# Nanobody mutations against a Rhodospirillales nucleotidyltransferase family protein

The starting design was a 116-residue nanobody (VHH) set against a mostly helical surface of a nucleotidyltransferase family protein from Rhodospirillales. All structures and outcomes here came from a structure prediction model, and real binding may differ.

Target sequence: MSASEAGSWAALVLAGSRGGADPVAACRGVENKCLVTVGGVPMLARVVDALMASPRIGRVLVVLDQPAVMERIAELAPLVAEGRVRAIAAEPSPSLSVLAGLDALGSLPVLVTTADHALLSPAILEAFLAPAARSGADIAAGMTPSAAILSAFPESRRTFWRFRDERYSGANLFAVMTARGRNAVRFWRRVEQDRKRPWRIARQFGWRPLLAYLSGRLTLDQAMERISRVMDARAVAVSLPIAEAAIDVDKPEDLDLVERIVASGGRA

Starting nanobody: EVQLVESGGGQVETGGSLRLSCQASGSGFENYRLAWFRQRPGKEREFVATIRPITGITTYGSSVKGRFTISRDNAKSTVYLQMNSLKPEDTAVYYCYARRYGHFSWGQGTQVTVSS

A model of the two together, with the target as the first chain:
């Protein structure tokens, strides 16, 4: 990797909550999920550590309800002191937090991920960022095929996006690579605003792609092409055949799974 | 995973100097980010200094900048904290910390007491 490519990415980590009790935080007796430990390390610190281990990523911006909480994570203090990691306050919704974070970073490209991506690794990041950077797209999304997930976790009861060629789970990895890629975040904002009126969302895509999806005829590529037109931004999916890429920690059961994986040496 | 043992703590007068050492055992020391933290009486653990692997770039907490110096000797698997112009408020248990992706370790701590 050339010197001009090293450190050229920023990362944006969504660590905000929706208010109310978080069941993972509650089961561990902490006020914020980002303070929950996995393998003895707070989850936010694990995610940031993986990001900073990537040679592509030069700095990290964390979006938290209360930015002062990050000061209580001793493992992050050296990176904060170096100026590599900082925090800003979360907005009322995740899409608004992403827009605020992109504005605060002031440059592209930006990787967007979440604070509960406890098994994130430099290998997962490279598997995503390299194809994303080469794609020439405005935005990229990481998707893990069901075959990889079920091979590693055969009793998984995940709901998958079902396409003609394969089923996928999202990996909570997004790349915003151009100014036009911001249109995808604005589209996401509109989806959030209309979430109680799903017919308005479906109408934006048209009835023909919807019927193709429900009948099992829509490919992932066709879906991405349609989404790209609706968003007015070229979007690509990056296949991540790494089961750990699809794991986040939303429930106490997820925490148990992740702890077992870390204890077995599957992640460090 | 590395194991860390601090040494060099003790009692010293205000204005004095003290050098802390942290000996690491295990492989891969040269790839670790190393840091010193301290816990003053009745306070939470606070960051003191860090030194990057490879580049050797150092960063200090505001209360110690200009007085303390962190350094590393990869051949001896040792990180040092040179503490000069010590003040009574520097009295604390000092902890060595080592981290690289997937591996981290804390030392057990060494007591530093600065008398008036």
């Amino acid at each position: 990797m050339s010197a001009s490519e090293a450190g050229s990415w920023a990362a944006l980590v969504l660590a905000g909550s929706r208010g109310g009790a978080d069941p993972v935080a509650a089961c561990r007796g902490v006020e914020n999920k980002c303070l929950v430990t996995v393998g003895g390390v707070p989850m936010l610190a694990r995610v940031v550590d993986a990001l900073m281990a990537s040679p592509r990523i030069g700095r990290v911006l964390v979006v938290l309800d209360q930015p002062a909480v990050m000061e209580r994570i001793a493992e992050l203090a050296p990176l904060v002191a170096e100026g590599r990691v900082r925090a800003i306050a979360a907005e009322p919704s995740p899409s608004l937090s992403v827009l605020a974070g992109l504005d605060a970073l002031g440059s592209l490209p930006v990787l967007v991920t979440t604070a509960d991506h406890a098994l994130l690794s430099p290998a997962i990041l490279e598997a995503f960022l390299a194809p994303a950077a080469r794609s020439g797209a405005d935005i990229a999304a990481g998707m893990t095929p069901s075959a990889a997930i079920l091979s590693a976790f055969p009793e998984s009861r995940r709901t998958f996006w079902r396409f003609r060629d394969e089923r996928y789970s999202g990996a909570n990895l997004f790349a915003v690579m151009t100014a036009r890629g911001r249109n995808a975040v604005r589209f996401w904002r509109r989806v959030e605003q209309d979430r109680k009126r799903p017919w308005r969302i479906a109408r934006q895509f048209g009835w023909r792609p919807l019927l193709a999806y429900l009948s099992g005829r829509l490919t992932l590529d066709q879906a991405m092409e349609r989404i790209s037109r609706v968003m007015d931004a070229r979007a690509v999916a990056v296949s991540l055949p790494i089961a750990e890429a699809a794991i986040d920690v939303d429930k106490p059961e997820d925490l148990d799974l992740v702890e077992r994986i870390v204890a077995s040496g599957g992640r460090a | 995973e590395v194991q860390l043992v601090e040494s060099g703590g003790g009692q010293v007068e205000t204005g004095g100097s003290l050098r802390l050492s942290c000996q690491a055992s295990g492989s891969g020391f040269e790839n670790y980010r190393l840091a010193w933290f301290r816990q003053r009486p009745g306070k939470e653990r606070e960051f003191v200094a860090t030194i990057r692997p490879i580049t050797g770039i150092t960063t200090y907490g505001s209360s110690v900048k200009g007085r303390f110096t962190i350094s590393r000797d990869n051949a001896k698997s040792t990180v040092y904290l040179q503490m000069n112009s010590l003040k009574p408020e520097d009295t604390a248990v000092y902890y060595c910390y080592a981290r690289r992706y997937g591996h981290f370790s804390w030392g057990q701590g060494t007591q530093v007491t600065v008398s008036s």

Residues are numbered sequentially along each chain, with no antibody numbering scheme. The nanobody's framework residues F37 and F47 lay on the target helix carrying A74, A77, P78 and A81. Nearby, R33 of CDR1 formed a salt bridge with target E82, which also touched T50, R52 and T59 of CDR2. In CDR3, Y97 rested on target E75, R99 paired with D49, and F104 lay against G40 and V41. Y101 covered target D49, A50, A53, S121 and P122.

Each design was made from, and compared with, the best one so far, called the template. All mutations were in the nanobody.

## T58P

T58P was predicted to improve binding greatly, and it entered the template. Neither threonine nor proline at this CDR2 position kept steady contact with the target, and F104 lost its contact with target G40. The contacts do not explain the gain, though proline restricts the backbone and may have steadied the neighbouring interface residues.

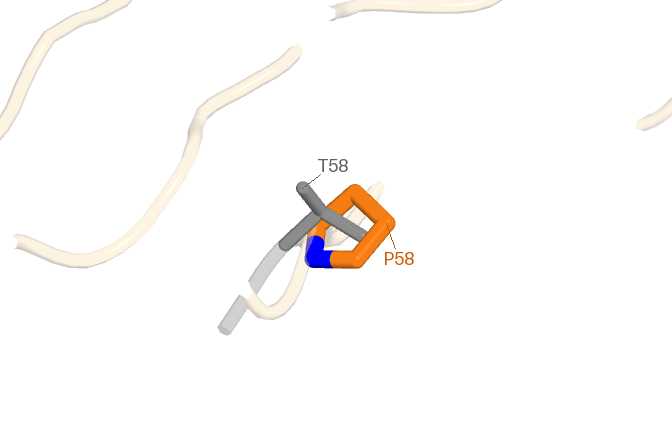
T58P, with no target residue near enough to draw; close-ups show the old side chain in gray, the new one in orange and target residues in blue. Throughout, dashed lines are the polar contacts of just the one model drawn; the text follows the consensus of the predictions, so the two can differ.

## R52H/T59L/G102R

With R52H/T59L/G102R, predicted binding was much weaker, and the template was kept. In CDR2, H52 lost arginine's contact with target E82, and L59 only grazed E82 and R84, whereas threonine had rested on A81 and E82. In CDR3, R102 kept the backbone hydrogen bond to target D49 but brought a positive charge near R46. The nanobody shifted, drawing F37 off A74 and both F37 and F47 off A77. Any of the mutations could have been responsible.

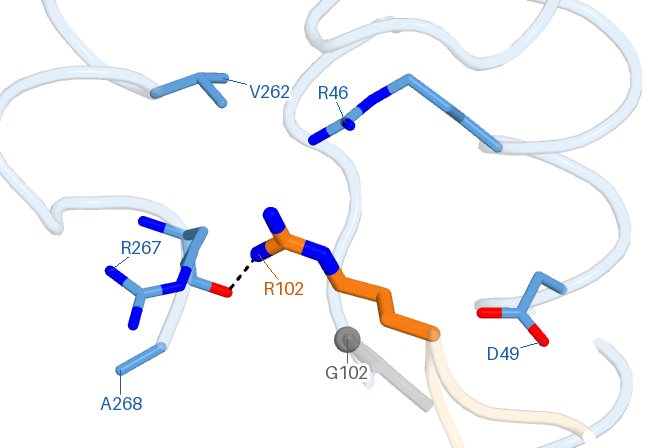
G102R with target R46, D49, V262, R267 and A268.

## R52A/T59I/R100T

The R52A/T59I/R100T design was far less likely to bind, by the model, and was dropped. It had no reliable placement on the target, so its contacts could not be read. In the template, R52 and T59 both touched target E82, while R100 of CDR3 only brushed D49. Disturbing the contacts around E82 is a plausible cause, but none of these mutations was tested alone.

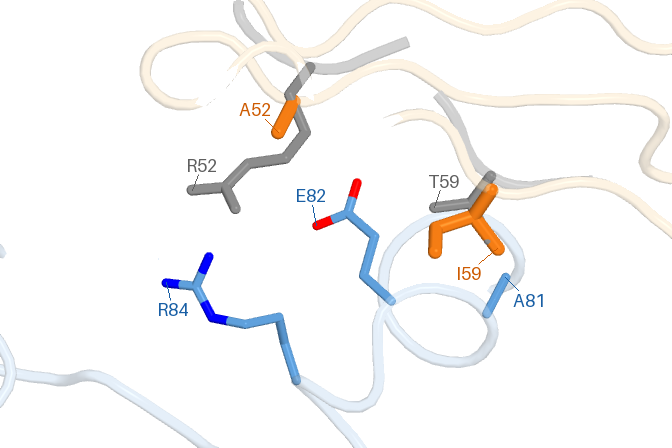
T59I and R52A with target A81, E82 and R84.

## Y97K

Y97K was predicted to be severely damaging and was not kept. Tyrosine had lain against target E75, and with lysine the model could not settle on a pose. Although lysine could in principle pair with glutamate, the shape of the tyrosine side chain apparently mattered more than an opposite charge.

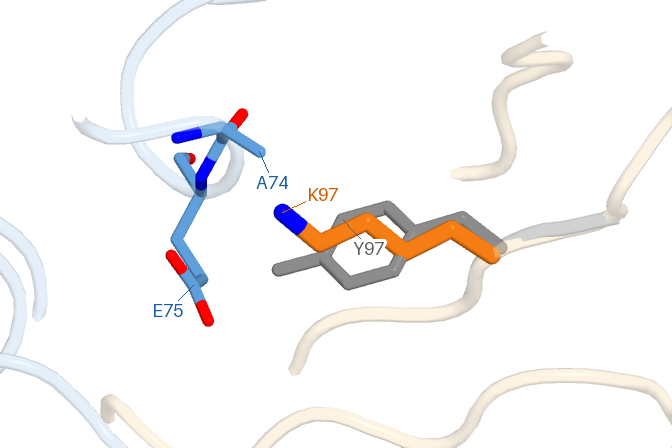
Y97K laid onto the template's pose, with target A74 and E75.

## I57T

I57T was predicted to be tolerated, with little change either way, so the template stayed the same. This CDR2 position had no steady target contact with either residue, which probably explains why a more polar side chain made so little difference.

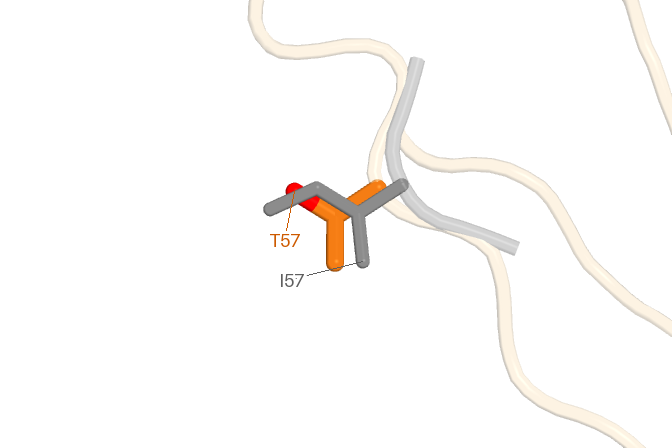
I57T, with no target residue close enough to be shown.

## R99I

Predicted binding was stronger with R99I, which became the new template. Arginine at this CDR3 position had packed against target D49 and formed a salt bridge with it, whereas isoleucine hardly reached it. The lost contact does not account for the gain. One possibility is that the salt bridge did not repay the cost of confining a flexible, charged side chain.

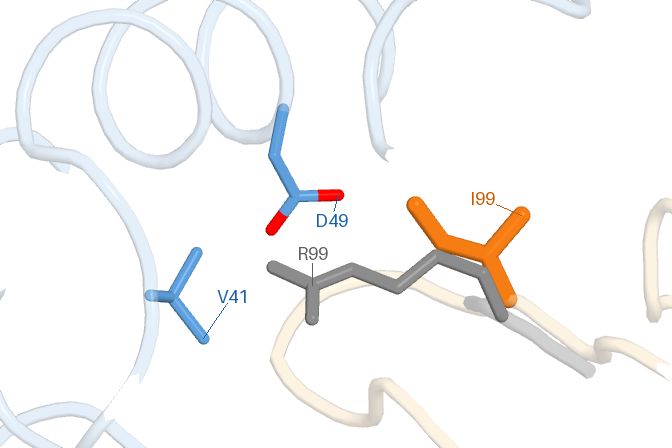
R99I with target V41 and D49.

## Y101K

The model predicted that Y101K would sharply impair binding, and tyrosine was retained. In this template, Y101 covered target D49, A50, A53, S121 and P122, and also packed and hydrogen-bonded with R267. Lysine made only glancing contact with D49 and A268. New packing of I99 on target D49 and framework W106 on E75 did not compensate. This patch of small residues seemed to need a broad ring to cover it.

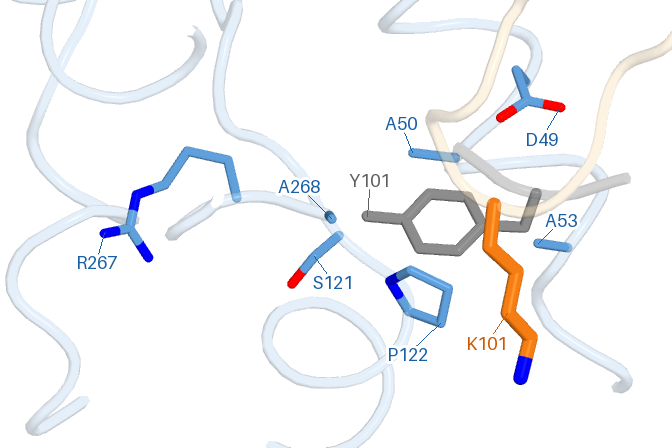
Y101K with target D49, A50, A53, S121, P122, R267 and A268.

## R52K/I57T/I99M

R52K/I57T/I99M was predicted to be highly advantageous, and all three mutations were carried forward. Like arginine, K52 lay against target E82 and near the like-charged R84. T57 remained out of contact, while M99 lightly touched E75 and L79 as well as D49. The nanobody's R33 also gained packing against target P78, L79 and E82, suggesting a closer fit on that helix. Since I57T alone had been neutral earlier, R52K, I99M or both were the likelier source of the gain.

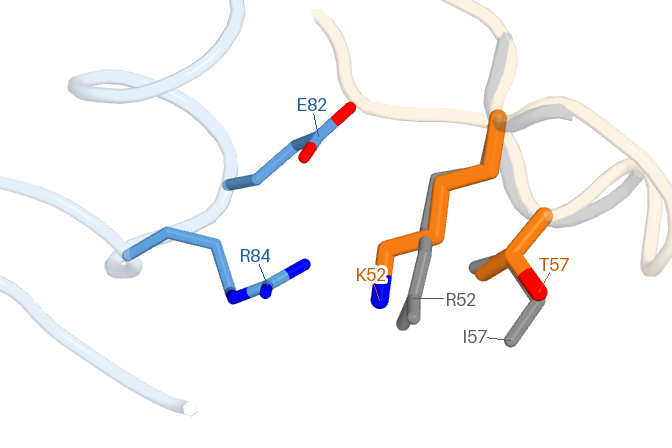
R52K and I57T with target E82 and R84.

## G102H

G102H made the nanobody less likely to bind, by the model, and was set aside. Histidine preserved the backbone hydrogen bond to target D49 and added a hydrogen bond to R46, while M99 gained packing on L79. These contacts do not explain the decline. Glycine's small size or backbone freedom may have suited this part of CDR3, which would also fit the earlier design containing G102R.

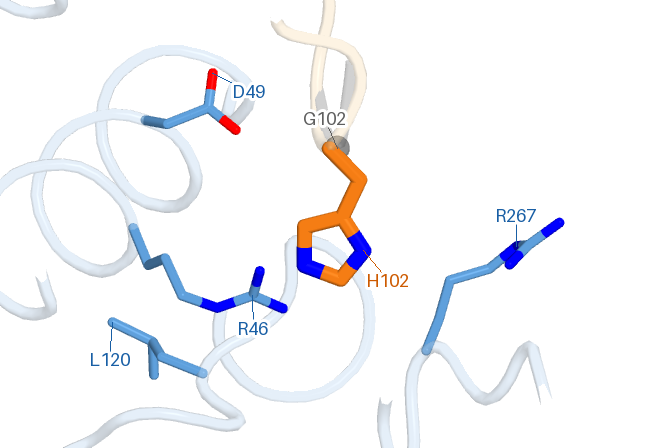
G102H with target R46, D49, L120 and R267.

## Y101L

Predicted binding was far weaker with Y101L, leaving the template unchanged. Leucine held on to target A53 and P122 but lost tyrosine's packing against D49, A50 and S121, although M99 gained packing on L79. Together with Y101K, this suggested that neither length nor hydrophobicity alone could replace tyrosine's broad, flat surface.

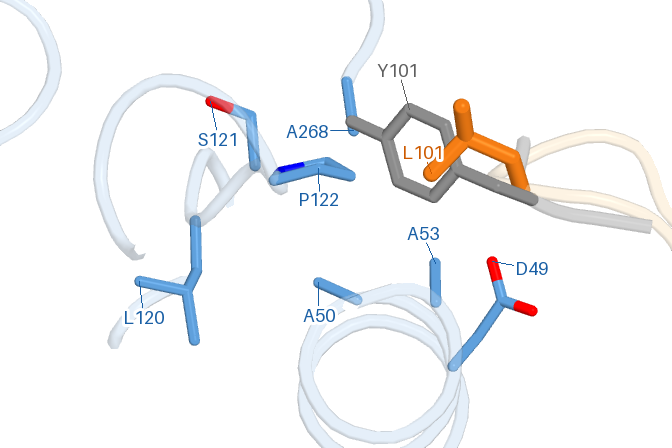
Y101L with target D49, A50, A53, L120, S121, P122 and A268.

## K52A/T55D/F104Y

K52A/T55D/F104Y was predicted to impair binding and was not adopted. A52 barely reached target E82, where lysine had packed, and position 55 in CDR2 stayed out of steady contact. F104 had lain against target V41, D49 and E75. Tyrosine kept V41 and D49 and hydrogen-bonded to the latter, but lost E75. The nanobody's Y97 also lost its hydrogen bond to the E75 backbone. Looser contact at E82 or E75 could explain the result, but the mutations' effects could not be separated.

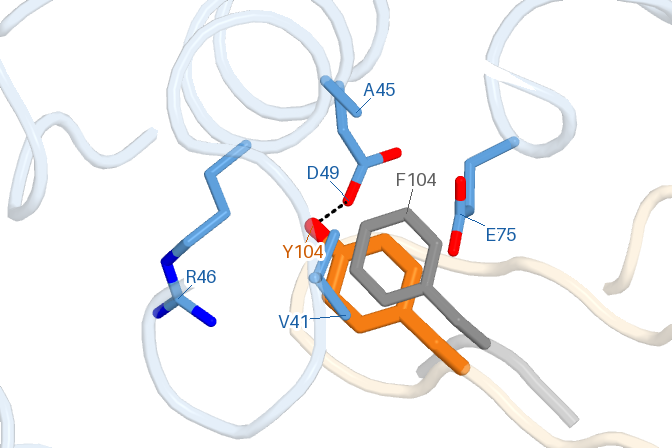
F104Y with target V41, A45, R46, D49 and E75.

## M99I/G102Y/F104I

The model rated M99I/G102Y/F104I as very damaging, and the template stood. No dependable pose emerged. The mutations replaced CDR3 residues lying around target D49: the lightly touching M99, the backbone-bonded G102 and the aromatic F104. Isoleucine at 99 had been compatible with a pose before, so added bulk at 102 or the missing ring at 104 seemed more suspect, though neither was isolated.

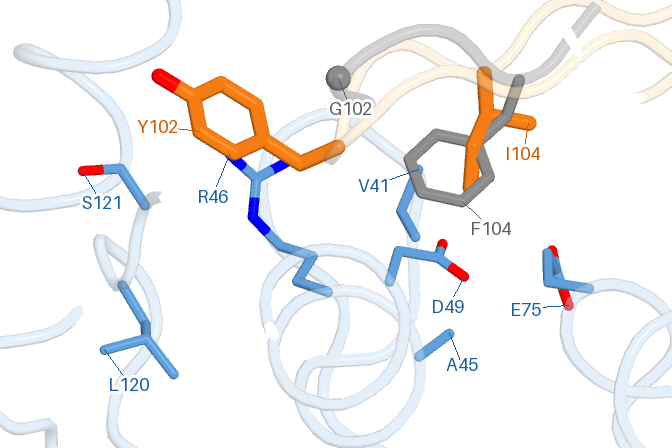
F104I and G102Y with target V41, A45, R46, D49, E75, L120 and S121.

## F104R

F104R gave weaker predicted binding, so phenylalanine stayed. Arginine still packed on target V41 and E75 and formed a salt bridge with D49. However, the nanobody's R33 lost its packing on P78, L79 and E82. The new charge pair apparently did not make up for the phenyl ring and the looser fit elsewhere.

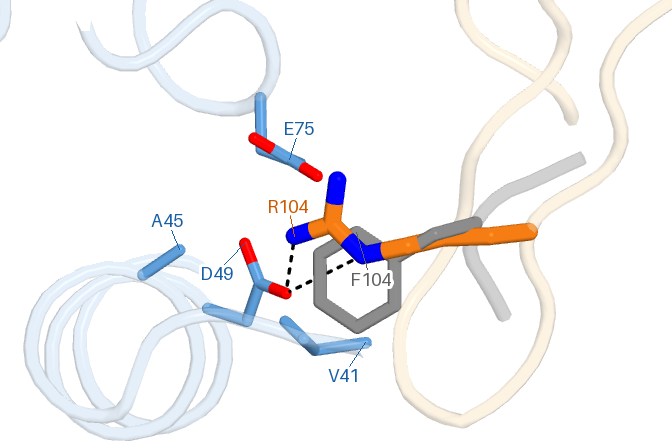
F104R with target V41, A45, D49 and E75.

## T50N

T50N was predicted to impair binding heavily and was discarded. Threonine at this CDR2 position had packed against target P78 and E82. Asparagine kept P78 and exchanged the packing on E82 for a hydrogen bond. That small change does not readily explain so large a loss, but threonine's compact, branched shape may have fitted here better than a polar amide.

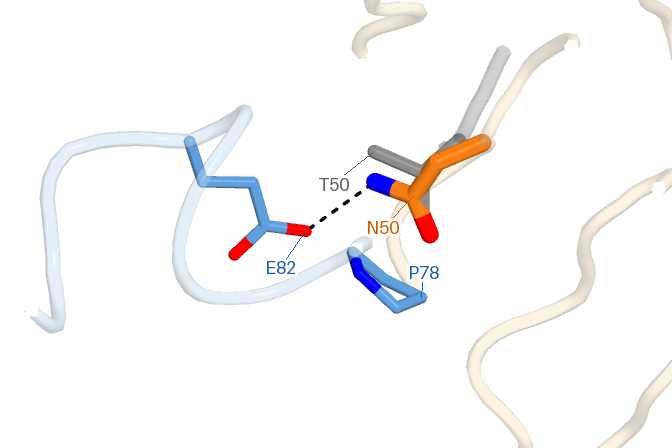
T50N with target P78 and E82.

## Y97W

By the model, Y97W was much less likely to bind, and it was not carried forward. Tryptophan still lay against target E75 and P78 but lacked tyrosine's hydrogen bond to the E75 backbone. The nanobody's R33 also lost packing on P78 and E82. Taken with Y97K, this suggested that the site favored tyrosine's particular size and hydrogen bonding, and that aromatic character alone was not enough.

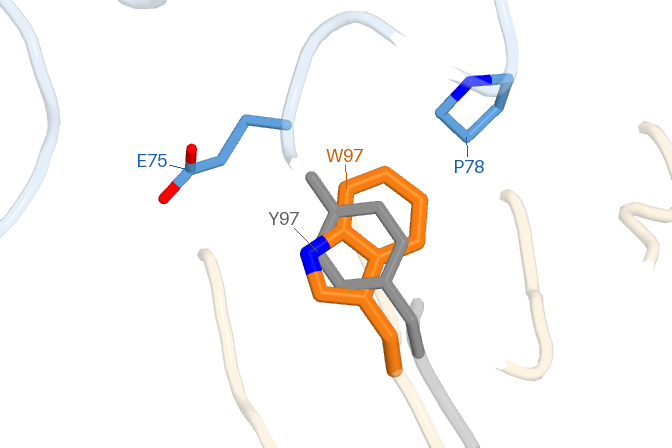
Y97W with target E75 and P78.

## Final design

The best design was the template reached with R52K/I57T/I99M. Relative to the start, it carried R52K/I57T/T58P/R99M, with much stronger predicted binding and a confidently modelled interface.

Final nanobody: EVQLVESGGGQVETGGSLRLSCQASGSGFENYRLAWFRQRPGKEREFVATIKPITGTPTYGSSVKGRFTISRDNAKSTVYLQMNSLKPEDTAVYYCYAMRYGHFSWGQGTQVTVSS

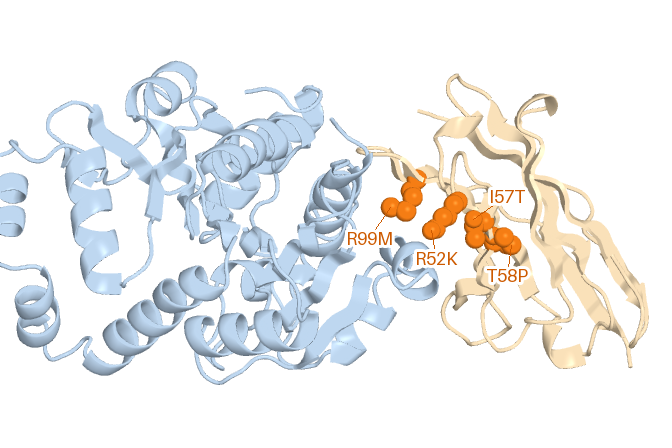
The whole final complex, with the target in pale blue, the nanobody in pale orange and side chains that differ from the start as orange spheres.

## What the predictions favor

The predictions favored close packing along the target helix from A74 to E82. The nanobody's F37, F47 and W106 supplied aromatic surfaces there, and R33 a salt bridge to E82, although none of these was varied. Tyrosine was preferred at 97, against target E75 and P78, and compact threonine at 50. The best designs also kept a long, positive side chain at 52 and threonine at 59, positions changed only in combination.

Around target D49, the model favored tyrosine at nanobody position 101, glycine at 102, phenylalanine at 104 and an uncharged, hydrophobic residue at 99. Away from direct contact, proline was favored at 58, and position 57 accepted isoleucine or threonine.

The predictions argued against replacing the interface aromatics, adding a side chain at 102, or trading packing for a polar contact. Designs with an arginine salt bridge to D49, or new hydrogen bonds to R46 or E82, had weaker predicted binding than their counterparts without them.